User: The target is a DUF6966 domain-containing protein from Betaproteobacteria. Where does this 94-residue minibinder sit on it?

Target sequence: MMKTQETQATLTRMAELLRIGEINDWAIALESLGKEMAVDPNRASAKILAMYGGMGSLNDLILYRAGQPLTKENAELDALRAKLHALCHG

Starting binder: GVTEKDLEEFMEIIEKAKKEPFENAKELAEKAEKFIKIVEKDPELKKLAEMLQDTYNSLVEFIEKKSTDIELLIMLIYRLMYLFLRVKEEVEKQ

Reply: The site runs from target Gly54 to Arg81. Its loops offer hydrophobic surface at Met55, Ile62, Tyr64 and Pro69, while its helices carry the acidic Asp60 and Asp78. The binder meets it mainly with helices 3 and 4. All structures and effects on binding here are computed, not measured.

User: Each swap is made in the binder, on the running best, initially the starting design. What does Glu61Leu do?

Reply: Glu61, in helix 3, rests against target Met55 and hydrogen-bonds to its backbone. Predicted affinity falls, so the swap is dropped. Leucine keeps the packing but cannot make the hydrogen bond, which probably explains the loss.

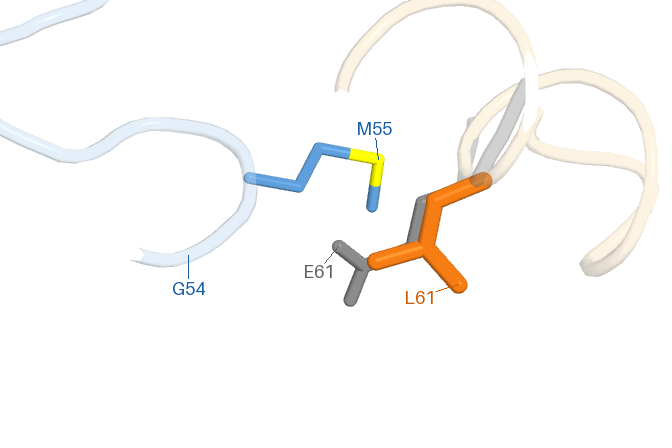
Glu61Leu beside target Gly54 and Met55, with the old side chain gray, the new one orange and target residues blue. Dashes in these pictures mark polar contacts in a single prediction; some don't hold up in repeat predictions, and the text doesn't count them.

User: What about Tyr78Arg?

Reply: Tyr78, in helix 4, lies against target Ile62, Tyr64 and Gly67. The modelled interface deteriorates sharply, and tyrosine stays. The variant cannot be placed reliably, but a charged group plausibly suits this hydrophobic patch poorly.

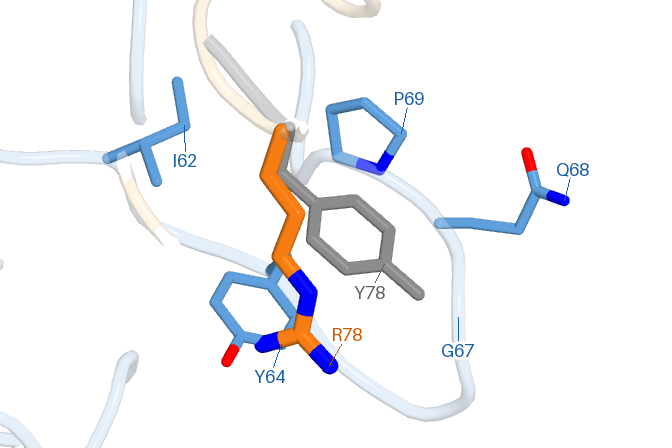
Tyr78Arg overlaid on the earlier pose, near target Ile62, Tyr64 and Gly67.

User: And Lys18Tyr/Phe62Asp?

Reply: Lys18, in helix 1, hydrogen-bonds to the backbone of target Gly67, and Phe62, in helix 3, touches target Met55. Predicted affinity falls steeply, and neither swap is kept. No dependable pose emerges. Aspartate seems a poor partner for methionine, though either swap could be responsible.

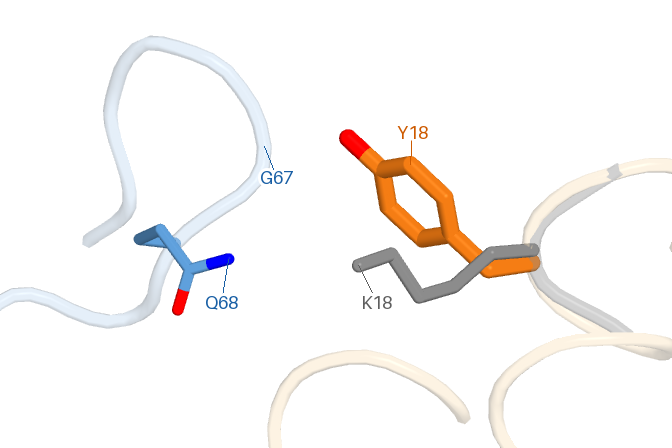
Lys18Tyr overlaid on the earlier pose, near target Gly67 and Gln68.

User: How does Phe62Ser/Tyr78Met fare?

Reply: These swaps replace the rings against target Met55 and the Ile62 patch, respectively. The modelled interface deteriorates greatly, so both rings stay. The binder's placement becomes uncertain, perhaps because hydrophobic cover shrinks in separate places at once.

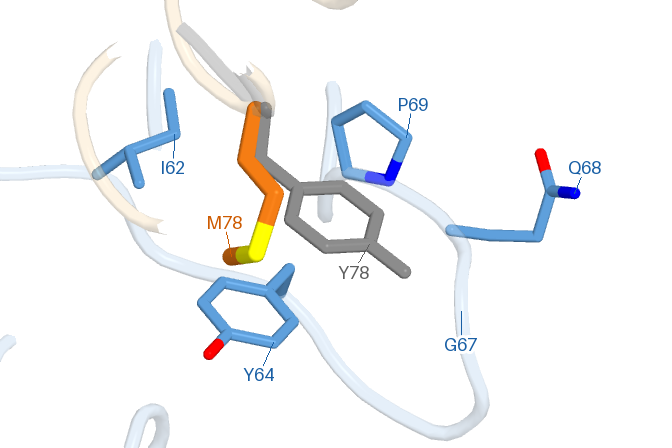
Tyr78Met overlaid on the earlier pose, near target Ile62, Tyr64 and Pro69.

User: What happens with Leu72Phe/Arg79His?

Reply: Both sit in helix 4. Leu72 touches target Met55 and Gly56. Arg79 hydrogen-bonds to the target backbone at Asn59 and Leu61, lies against Asp60 and Ile62, and forms a salt bridge with Asp78, close to the target's like-charged Arg81. Predicted affinity falls sharply, and the pair is discarded. There is no trustworthy pose, but histidine is probably too short for arginine's network, and phenylalanine may crowd the loop.

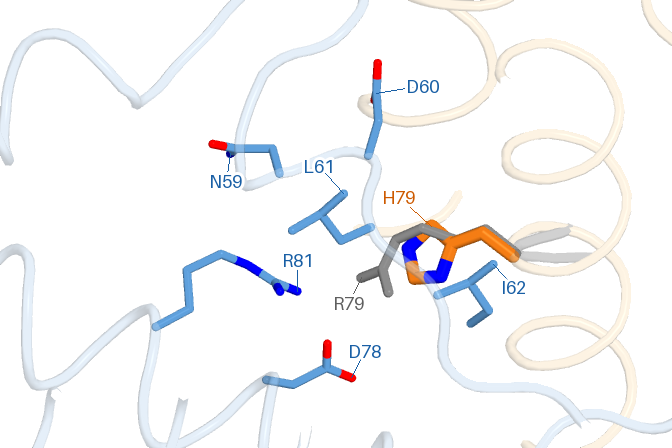
Arg79His overlaid on the earlier pose, near target Asn59, Leu61 and Asp78.

User: And Met75Asn?

Reply: Met75, in helix 4, contacts target Leu61 and Ile62. The modelled interface improves, making this the running best. Asparagine touches only Ile62, while binder Tyr78 gains contact with target Pro69 and binder Lys18 loses its backbone hydrogen bond. A shorter side chain may let the helix settle differently, though the contacts do not clearly explain the gain.

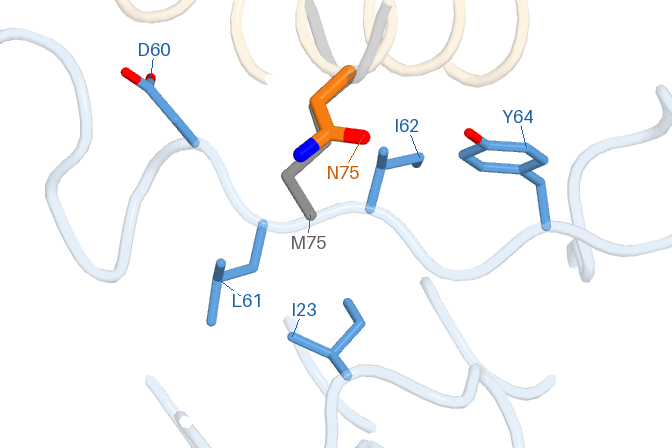
Met75Asn beside target Asp60, Leu61 and Ile62.

User: What does Leu72Tyr/Asn75Arg do?

Reply: Leu72 meets target Met55 and Gly56, and Asn75 meets target Ile62. Predicted affinity falls a long way, so neither swap carries forward. Those contacts persist, and Tyr72 adds a hydrogen bond to target Asp60. However, binder Glu61 loses its hydrogen bond, and binder Tyr78 and Arg79 lose some packing, suggesting that the added bulk displaces its neighbours.

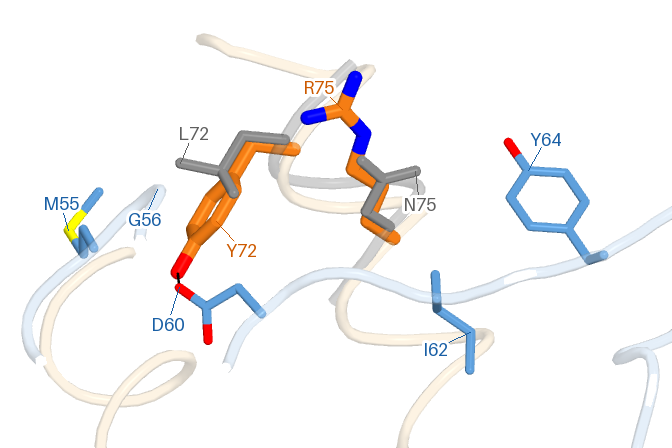
Leu72Tyr/Asn75Arg beside target Met55, Gly56, Asp60 and Ile62.

User: How about Phe62Met/Arg79Lys?

Reply: Phe62 touches target Met55, while Arg79 links the target backbone and Asp78. The modelled interface deteriorates, and the running best stands. Methionine still reaches Met55. Lysine keeps the hydrogen bond to target Asn59 but loses the Leu61 bond and the salt bridge, so positive charge alone may not replace arginine's branched tip.

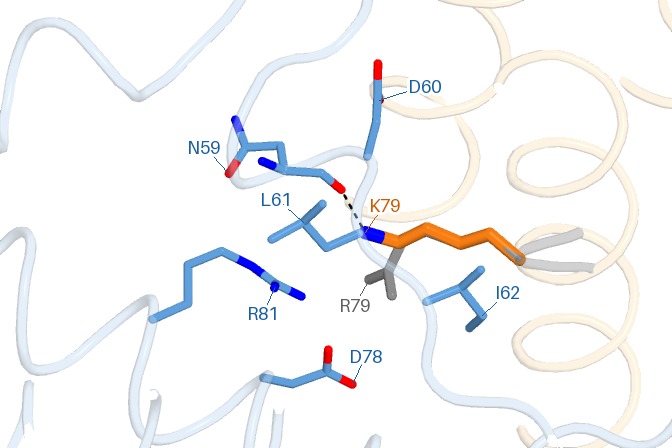
Arg79Lys beside target Asn59, Leu61, Asp78 and Arg81.

User: And Lys65Arg/Arg79Met?

Reply: Lys65, in helix 3, only grazes target Met55, whereas Arg79 holds that polar network. Predicted affinity falls heavily, and the variant is set aside. Its pose is unresolved. Methionine's inability to supply arginine's hydrogen bonds and charge is a likely contributor.

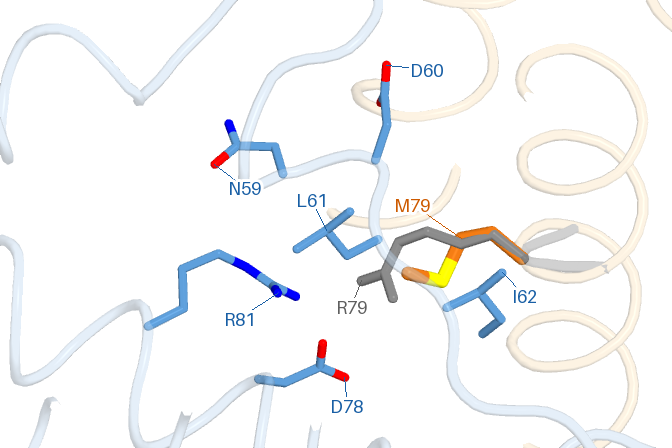
Arg79Met overlaid on the earlier pose, near target Asn59, Leu61 and Asp78.

User: What about Phe62Tyr?

Reply: Phe62 rests on target Met55. Predicted affinity is essentially unchanged, and phenylalanine stays. Tyrosine makes the same contact, so the ring appears to do the work, with little help from the hydroxyl.

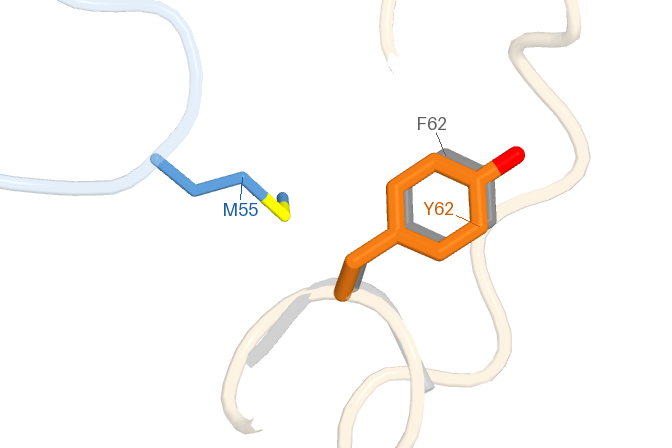
Phe62Tyr beside target Met55.

User: And Ile74Val?

Reply: Ile74, in helix 4, just brushes target Tyr64. The modelled interface holds about steady, and the swap is not adopted. Valine is equally peripheral, which probably makes the trim harmless. Binder Lys18 regains its bond to target Gly67 without evident benefit.

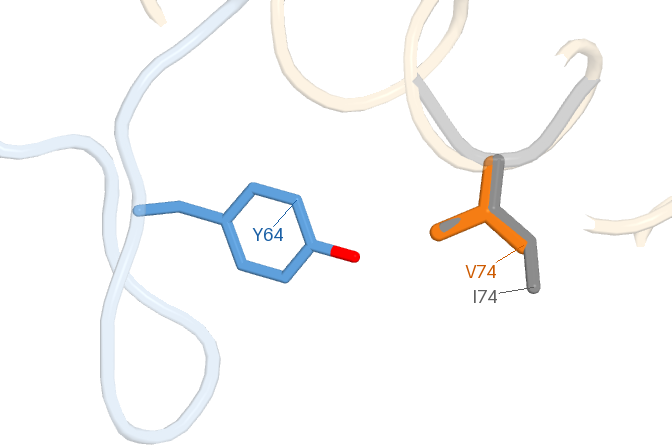
Ile74Val beside target Tyr64.

User: How does Phe62Met/Arg79Trp fare?

Reply: Phe62 contacts target Met55, and Arg79 bonds to target Asn59, Leu61 and Asp78. The modelled interface deteriorates severely, so both swaps are dropped. No reliable placement is found. Tryptophan is rigid and uncharged, and probably cannot reproduce arginine's bonds, although its effect is not isolated.

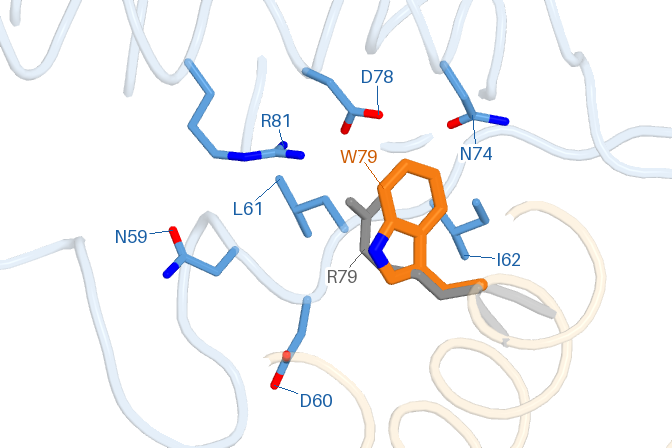
Arg79Trp overlaid on the earlier pose, near target Asn59, Leu61 and Asp78.

User: What happens with Leu76Glu/Leu85Val?

Reply: In helix 4, Leu76 lies against target Asp60, and Leu85 now only skims target Pro69. Predicted affinity falls sharply, and both leucines stay. Glu76 puts negative charge beside Asp60, while Val85 grazes target Thr71. Binder Asn75 gains hydrogen bonds to Asp60, but binder Ser58 and Glu61 lose theirs to the target. Charge repulsion is a plausible cause.

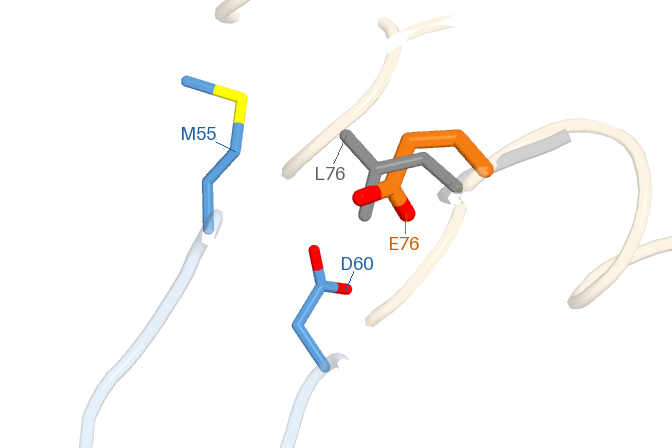
Leu76Glu beside target Met55 and Asp60.

User: And Met51Leu/Ser67Ala?

Reply: Met51, in helix 3, touches target Asp78, and Ser67, in a loop, has no consistent target contact. Predicted affinity rises, and both swaps enter the running best. Leucine keeps the Asp78 contact, while alanine lightly brushes target Met55. Leucine's lower flexibility might help, but these small contact changes do not reveal which swap matters.

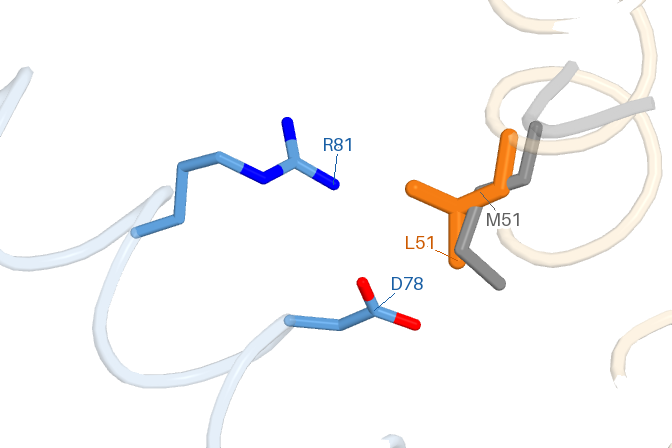
Met51Leu beside target Asp78 and Arg81.

User: What does Leu51Gln do?

Reply: Leu51 sits against target Asp78. The modelled interface deteriorates, so leucine remains. Glutamine hydrogen-bonds to Asp78, but binder Arg86 loses its salt bridge there, and binder Tyr82 loses its Asp78 packing and a bond to the backbone of target Asn74. The new polar group seems to compete with existing partners.

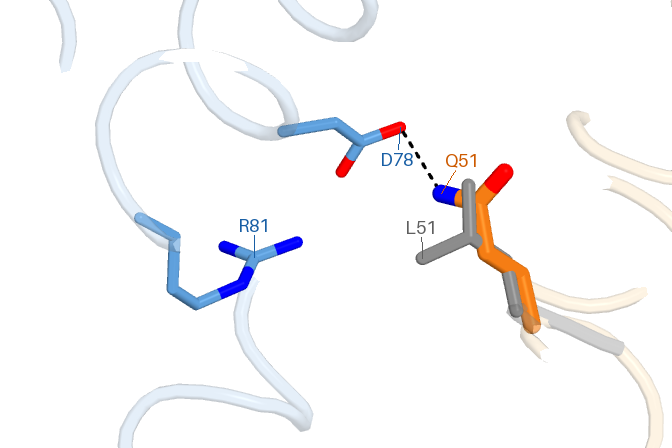
Leu51Gln beside target Asp78 and Arg81.

User: How about Lys65Leu/Leu72Thr?

Reply: Lys65 hardly reaches target Met55, while Leu72 covers target Met55 and Gly56. There is a large fall in predicted affinity, and the pair is rejected. Both new residues merely graze Met55, so lost packing at binder position 72 is the likelier cause.

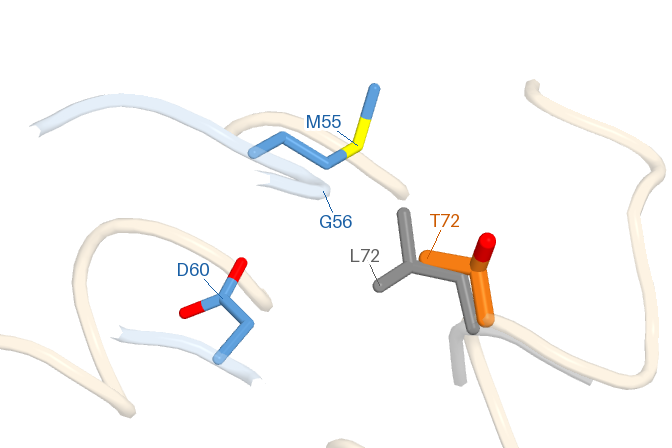
Leu72Thr beside target Met55, Gly56 and Asp60.

User: And Tyr78Leu/Met81Gln?

Reply: Tyr78 contacts target Ile62, Tyr64 and Gly67, and Met81, also in helix 4, contacts target Pro69. The modelled interface improves, and this becomes the running best. Leucine still covers Ile62 and Tyr64, glutamine keeps Pro69 and adds a hydrogen bond to target Gln68, and binder Lys18 bonds to Gly67 again. Together, the swaps may help by adding polar contacts while preserving hydrophobic ones.

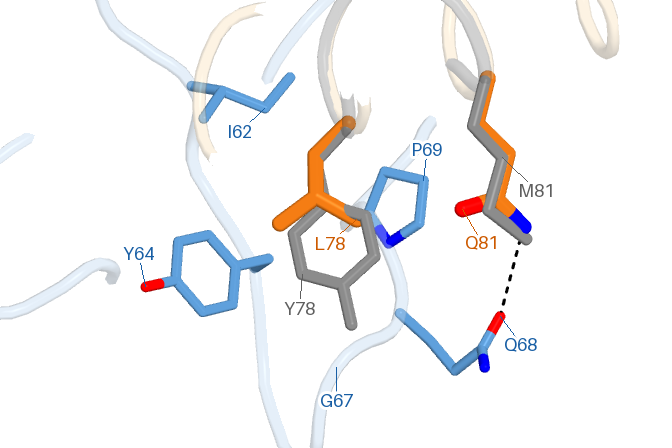
Tyr78Leu/Met81Gln beside target Ile62, Tyr64, Gln68 and Pro69.

User: What about Leu51Lys/Leu78Ala?

Reply: Leu51 touches target Asp78, and Leu78 touches target Ile62 and Tyr64. Predicted affinity falls steeply, so the leucines are retained. The new residues meet the same partners, but lysine forms no salt bridge, and binder Tyr82 loses packing against target Ala75. Alanine may cover the hydrophobic patch too thinly, though the contacts only partly explain so large a loss.

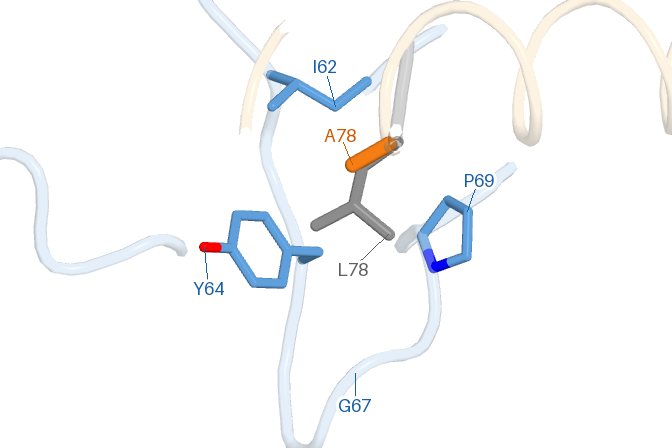
Leu78Ala beside target Ile62 and Tyr64.

User: How does Ser58Trp/Leu83Gln fare?

Reply: Ser58, in helix 3, hydrogen-bonds to target Asp60, and Leu83, in helix 4, scarcely contacts target Asp78. The modelled interface deteriorates greatly, and neither swap is kept. Tryptophan trades the hydrogen bond for contact with target Gly54, and glutamine has no steady target partner. Binder Leu51, Glu61 and Leu72 also lose contacts, suggesting that the large ring may wedge the surfaces apart.

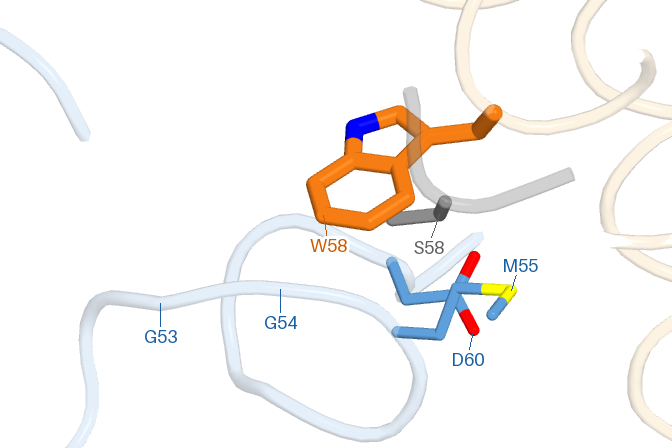
Ser58Trp beside target Gly54, Met55 and Asp60.

User: Which design is best overall?

Reply: It carries Met51Leu/Ser67Ala/Met75Asn/Tyr78Leu/Met81Gln. Its predicted affinity is far above that of the start, and its interface is modelled with confidence.

Final binder: GVTEKDLEEFMEIIEKAKKEPFENAKELAEKAEKFIKIVEKDPELKKLAELLQDTYNSLVEFIEKKATDIELLINLILRLQYLFLRVKEEVEKQ

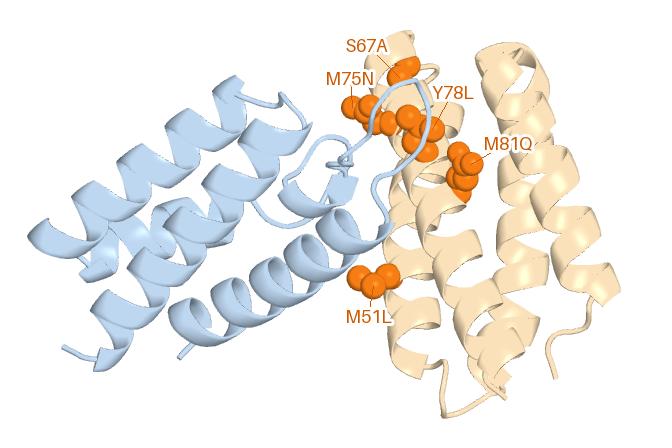
The final complex, with the target pale blue, the binder pale orange and side chains changed from the start as orange spheres.

User: What does this target want from a binder?

Reply: The predictions favor a polar centre flanked by closely fitted hydrophobic groups. Binder Arg79 joins the target backbone to Asp78, and every variant replacing it lowers predicted affinity, though always alongside another swap. Binder Tyr82 and Arg86, never varied, also engage Asp78. Binder Ser58 supplies a small hydrogen-bonding partner for target Asp60, and binder Glu61 one for the Met55 backbone.

Around these, the models favor leucine at binder positions 51, 72, 76 and 78, an aromatic ring at 62, compact asparagine at 75 and, paired with Leu78, glutamine at 81. They argue against negative charge beside target Asp60, charged or tiny residues at binder position 78, and extra bulk at 58, 72 or 75, although much of that evidence comes from paired swaps. They also disfavor a new hydrogen bond that comes at the cost of established contacts.